# Fitting a minibinder to the hydrogenase 2-specific chaperone

The surface this binder covered was a helix on the hydrogenase 2-specific chaperone of Enterobacteriaceae, together with the strands and loops beside it. Leucines and methionines supplied hydrophobic ground, mixed with polar side chains and exposed backbone.

Target sequence: MPDVINGLMQDPTPQLEAAFQAIADREMRELPFYRPQIPVRACGFQRFEQQWVGSMLTPWMLSLLVLPGPGETWQRRVVGEKLALRLPCGDVLFSVGEIDGCGQYLAASLMSPVDKHLTAEQMLDLAENSVRMALSLPVADASEPANPGRRALFRLPQRS

Starting minibinder, 72 residues: LSTLIVELGLNAFKAVERGDKKKYEKLKKEFDEALAKFDEMVKREGPEYEDSVNFFKYLSRYLDTLAEQQFN

All structures and outcomes here were computed, and none was checked by experiment.

The starting binder used its first and third helices. On helix 1, S2 and T3 hydrogen-bonded to target D115, while V6, L10 and F13 lay along the target helix. On helix 3, F55 sat among target L62, L110, L126, S130 and M133, with binder Y58, L59 and Y62 also meeting that methionine. Each step below mutated the best design so far, called the template, and was compared with it.

## Helix 3 and the target loops

Step 1 paired S52→M with T65→N. For this variant, we expected weaker binding than the template's. Binder S52 had only grazed target L110, M111 and S112, while binder T65 had rested on target P138. The variant could not be placed reliably on the target, so neither mutation could be singled out.

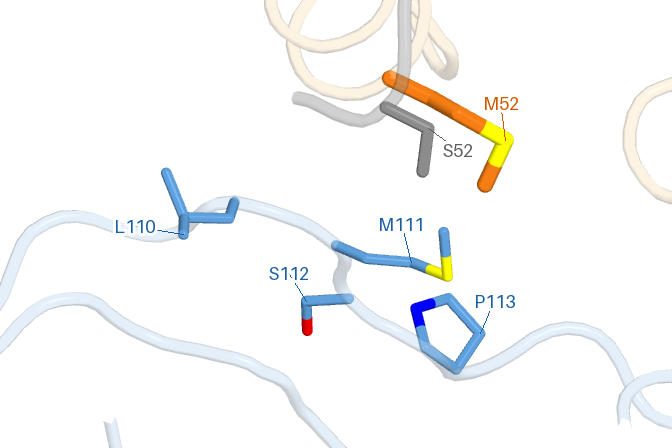
Binder S52→M near target L110, M111, S112 and P113, with the old side chain in gray, the new one in orange and target residues in blue. In every panel, a dashed line is a polar contact in that particular model; the description keeps to bonds found in a majority of the models.

After E68→Y in step 2, the binder was predicted to hold the target more loosely than the template did. Binder E68 had made no lasting contact, and the tyrosine variant had no dependable binding position, which left the decline unexplained.

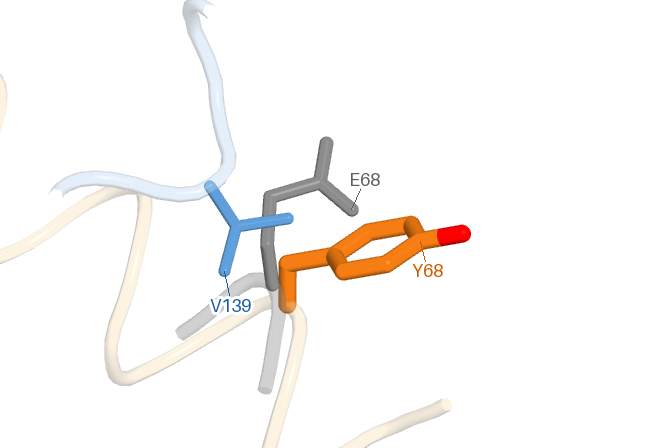
Binder E68→Y beside target V139.

Step 3 tried R61→W, which was modelled to bind worse than the template. Binder R61 had hydrogen-bonded to the backbone of target C89. A rigid tryptophan may have been unable to copy arginine's long, flexible reach, though the new complex was too uncertain to show this.

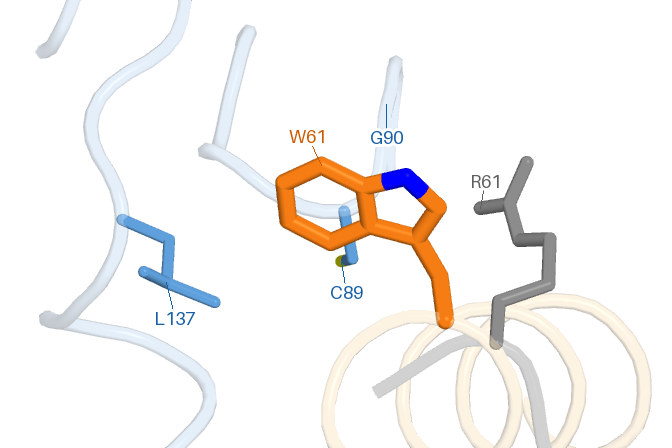
Binder R61→W near target C89, G90 and L137.

Step 4 combined E7→R with R61→K, and the predicted effect was much weaker binding. Binder E7 had just brushed target Q122. Lysine kept the charge at position 61 but lacked arginine's broad hydrogen-bonding head, which perhaps mattered at target C89. With no reliable placement, either mutation could have been responsible.

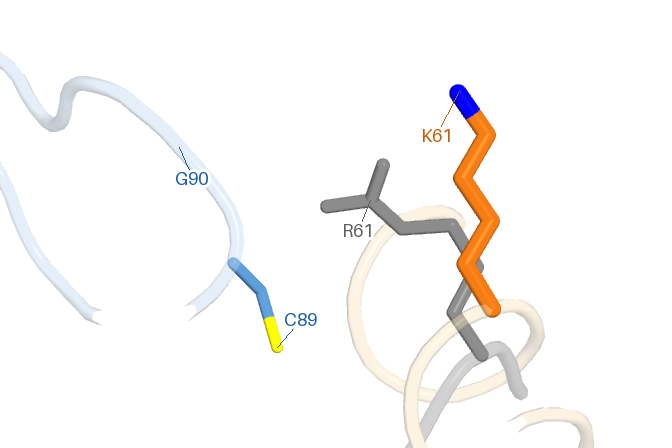
Binder R61→K next to target C89 and G90.

## Helix 1 and the edges of the site

In step 5, the V6→Y variant was expected to bind more weakly than the template. Binder V6 had nestled against target L118 and L126. Tyrosine may have been too bulky for that space, although the variant gave no trustworthy structure to inspect.

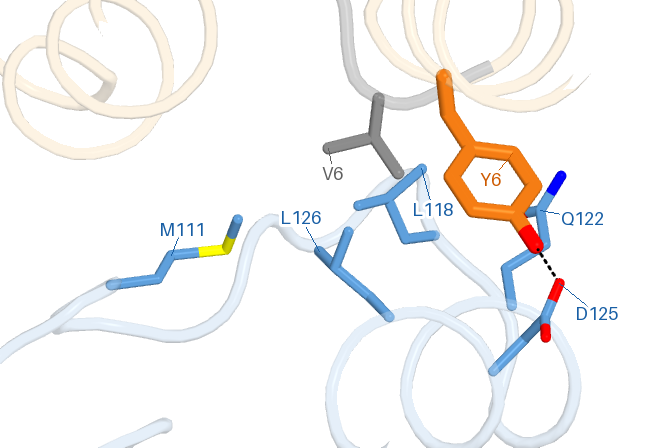
Binder V6→Y among target M111, L118, Q122, D125 and L126.

After E7→L and E68→Y in step 6, the modelled binder held on far more tightly than the template did. Binder L7 packed against target L118 and Q122, where glutamate had hardly engaged, and binder Y68 reached target V139. Binder T65 also gained a hydrogen bond to the V139 backbone, while binder T3 let go of target L118.

This variant differed from step 2 only at position 7, so leucine made the difference between them, plausibly by extending the hydrophobic face of helix 1. Whether it needed Y68 was untested. Both mutations entered the template.

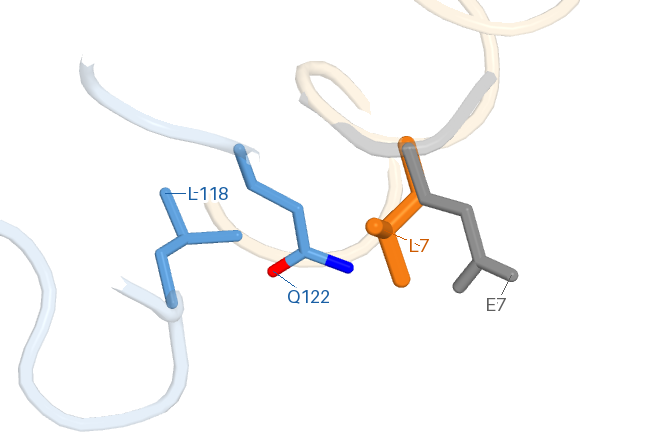
Binder E7→L beside target L118 and Q122.

## Helix 3 along the strands and loops

Step 7 made S52→M alone, and versus the template it was predicted to bind better. Where serine had only skimmed the surface, binder M52 packed on target M111, suggesting that a longer, nonpolar side chain suited this strand. Binder F56 gave up its own contact with M111, and binder Y58 picked up target G90. M52 was carried forward. The decline in step 1 therefore probably reflected N65 or the different template.

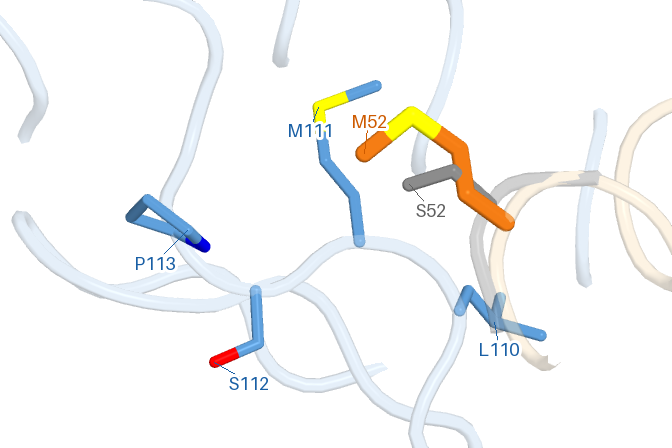
Binder S52→M alongside target L110, M111, S112 and P113.

Step 8 introduced D51→T and T65→I, whose computed effect was far weaker binding. Binder D51 had leaned on target S109, and binder T65 had hydrogen-bonded to the backbone of target L137 and V139. Isoleucine has no hydroxyl to offer such bonds, a possible cost, but the variant's placement was too doubtful to separate the mutations.

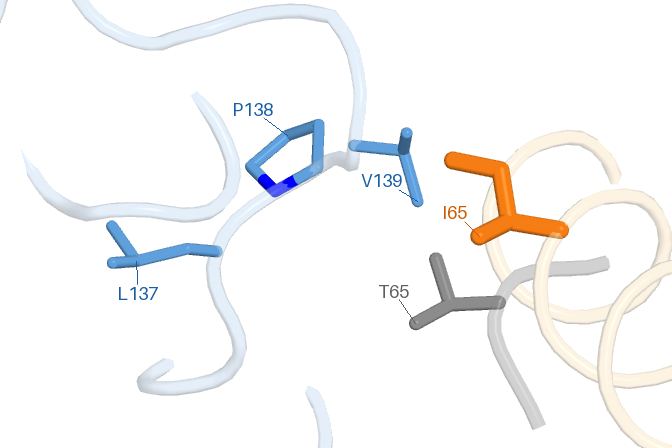
Binder T65→I near target L137, P138 and V139.

For F55→L with Y58→N in step 9, we expected binding far weaker than the template's. Binder F55 had filled the hydrophobic center of the site. Binder Y58 had covered target C89, G90, V92 and M133 and hydrogen-bonded to the target D91 backbone. No convincing complex emerged, perhaps because shrinking both aromatics removed too much packing surface.

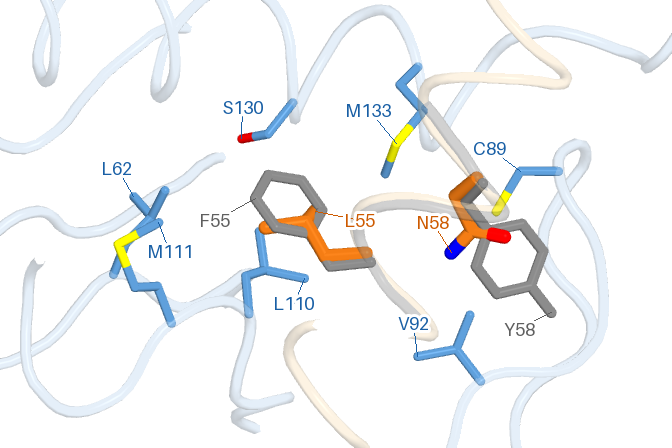
Binder F55→L and Y58→N, laid onto the earlier design's pose, with target L62, C89, V92, L110, M111, S130 and M133.

After F55→Y and Y68→L in step 10, the predicted grip was much looser than the template's. Binder Y55 kept target L110, L126 and M133 and hydrogen-bonded to target S130, but lost target L62. Binder L68 still touched target V139, while binder D51 and Y58 lost target S109 and G90, respectively. Burying a hydroxyl among leucines may have cost more than its bond repaid, though the smaller residue at 68 could also have contributed.

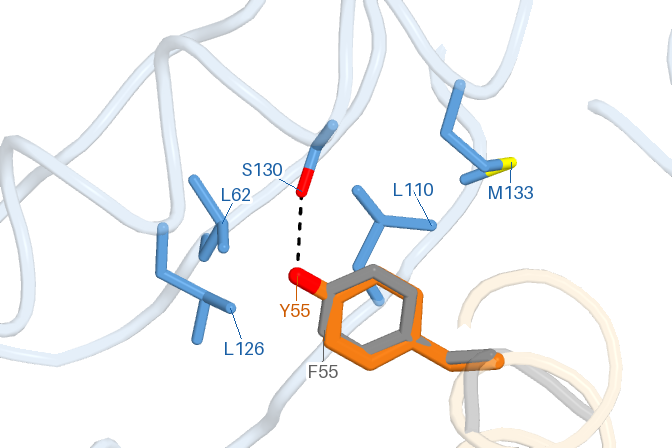
Binder F55→Y among target L62, L110, L126, S130 and M133.

## The target helix and its surroundings

Step 11 paired M52→Y with Y62→E and was modelled to bind far worse than the template. Binder Y52 kept target M111, added S112 and P113, and hydrogen-bonded to the backbone of P113 and D115. Binder E62 still met target R132 and M133, and traded packing on S136 for a hydrogen bond. However, binder L59 lost target M133, and binder Y58 lost G90. Replacing a ring with a charge beside that methionine may have outweighed the new bonds.

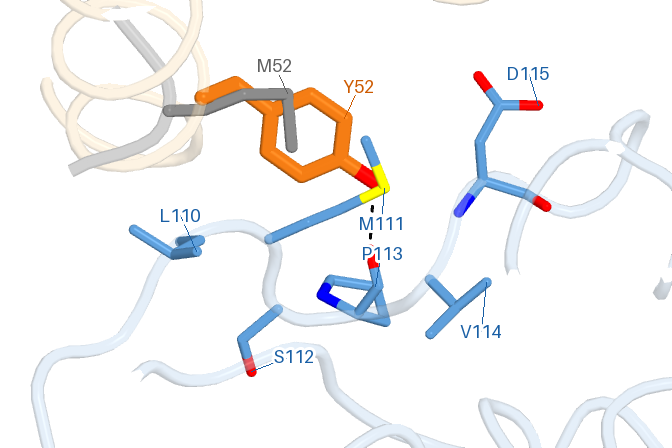
Binder M52→Y beside the target stretch from L110 to D115.

Step 12 made L7→K and L59→G, with much weaker binding as the expected effect. Binder K7 still packed on target L118, as leucine had, whereas binder G59 scarcely reached target M133. Glycine removes a side chain and tends to destabilize helices, and lysine brought charge to a nonpolar contact, so either could have hurt.

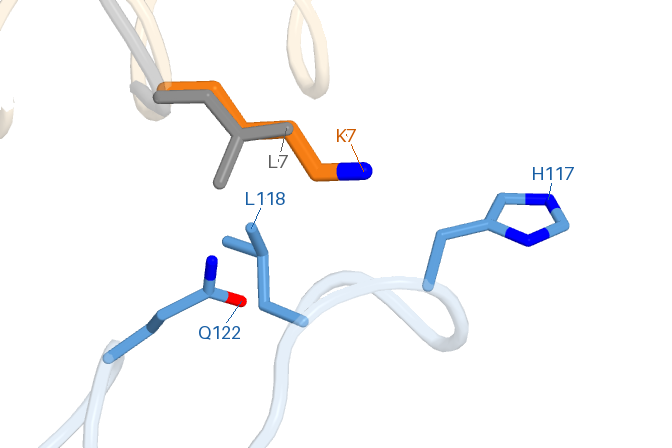
Binder L7→K near target H117, L118 and Q122.

For D51→N with Y62→D in step 13, predicted binding was weaker than the template's. Binder N51 kept only a glancing touch on target S109 and L110. Binder D62 formed a salt bridge with target R132 and stayed against M133, but no longer reached S136, and binder Y58 lost target V92. As in step 11, an acid seemed a poor substitute for the ring, although neither acid was tested alone.

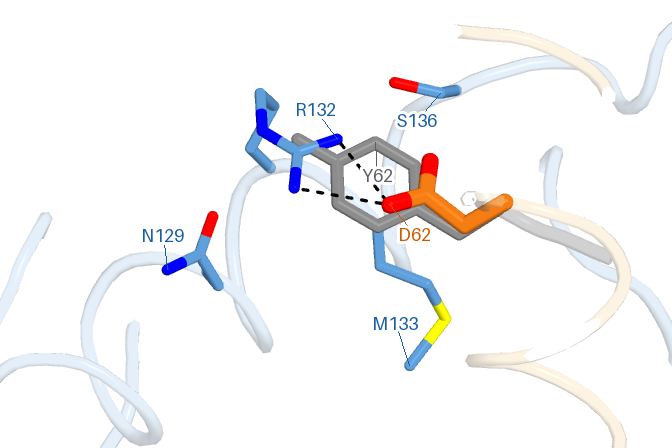
Binder Y62→D with target N129, R132, M133 and S136.

After M52→Y and T65→I in step 14, the binder was computed to hold on more loosely than the template. Binder Y52 retained target M111 and hydrogen-bonded to the P113 backbone. Binder I65 packed on target P138 but gave up threonine's bonds to L137 and V139, while binder D51 and Y58 also shed contacts. Together with step 8, this hinted that the threonine hydroxyl was useful.

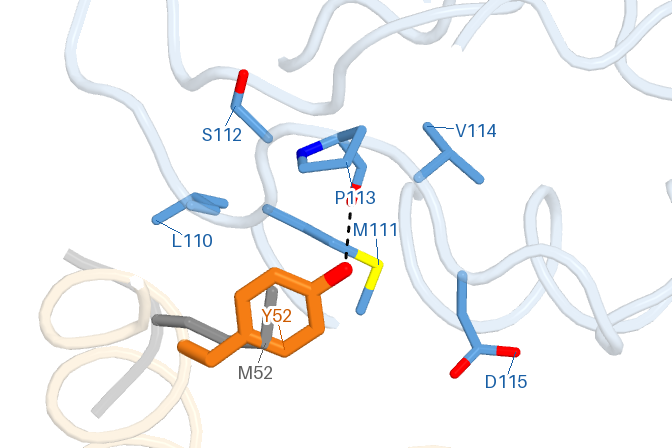
Binder M52→Y near target M111, S112, P113 and D115.

Step 15 combined F13→W with L59→K and, versus the template, was predicted to bind far worse. Binder W13 extended from target N129 to R132, and binder K59 hydrogen-bonded to N129 while staying on M133. The whole binder shifted: its K14 and E17 gained salt bridges to target D125 and R132, but its S2, D51 and M52 lost target D115, S109 and M111, respectively. Accommodating the added bulk or charge apparently pulled it away from that side of the site.

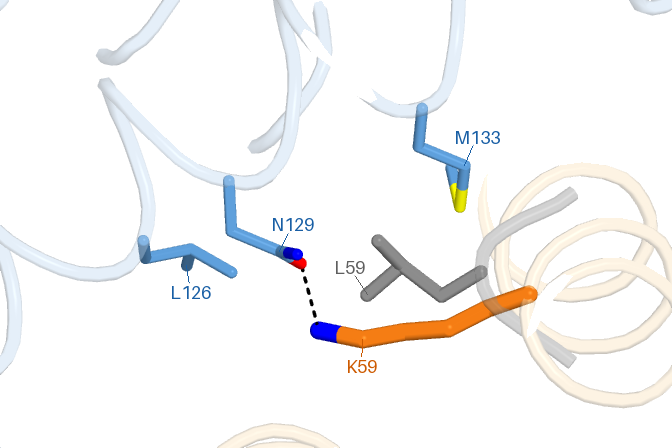
Binder L59→K beside target L126, N129 and M133.

Step 16 brought F13→V and Y58→M, and the modelled effect was stronger binding. Binder V13 kept the contact with target N129. Binder M58 held only target M133, giving up tyrosine's contacts from C89 to V92. Meanwhile binder T3, L7 and F56 regained target L118, Q122 and M111, respectively. The slimmer side chains may have let both helices settle better, though neither could be credited alone. Both were kept.

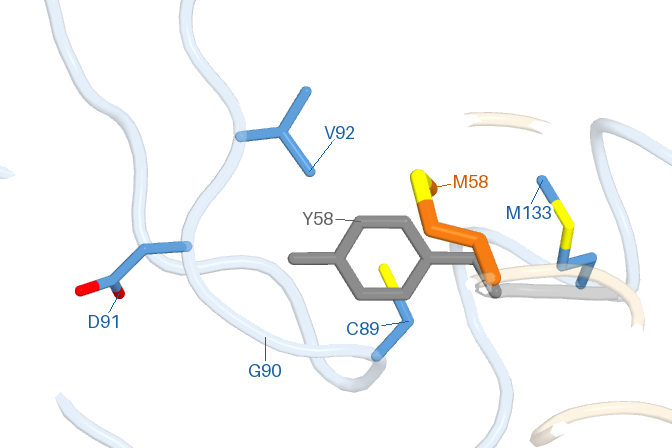
Binder Y58→M near target C89, G90, D91, V92 and M133.

## The whole interface

The step 16 design ranked best, carrying E7→L, F13→V, S52→M, Y58→M and E68→Y. Its interface was modelled with confidence, and its predicted binding was far better than the starting design's.

Final sequence: LSTLIVLLGLNAVKAVERGDKKKYEKLKKEFDEALAKFDEMVKREGPEYEDMVNFFKMLSRYLDTLAYQQFN

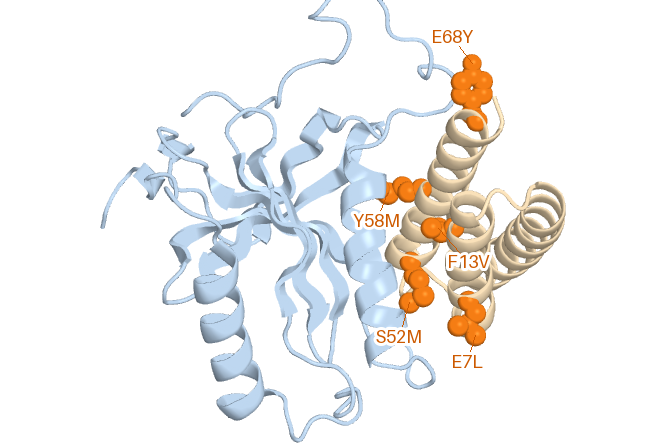
The final complex, with the target in pale blue, the binder in pale orange and side chains that differ from the start as orange spheres.

The predictions favored a continuous hydrophobic face centered on binder F55, with M58, L59 and Y62 gathered around target M133. On helix 1, binder V6, L7 and L10 covered target L118, Q122 and L126, and the compact V13 sufficed at target N129. The clearest individual evidence supported leucine at position 7 and methionine at 52, the latter against target M111. At the edges, the favored design used small hydroxyl-bearing residues: binder S2 and T3 for target D115, and binder T65 for the backbone of target L137 and V139, with binder Y68 packed alongside. Arginine at 61 also fared better than the replacements tried.

The predictions disfavored a bulky ring at binder position 6 and, with the caution that these came in paired mutations, charge at 7, glycine or lysine at 59, acids at 62, and the replacements tried for F55 or T65. Above all, they favored keeping the nonpolar packing intact over adding hydrogen bonds or salt bridges at its expense.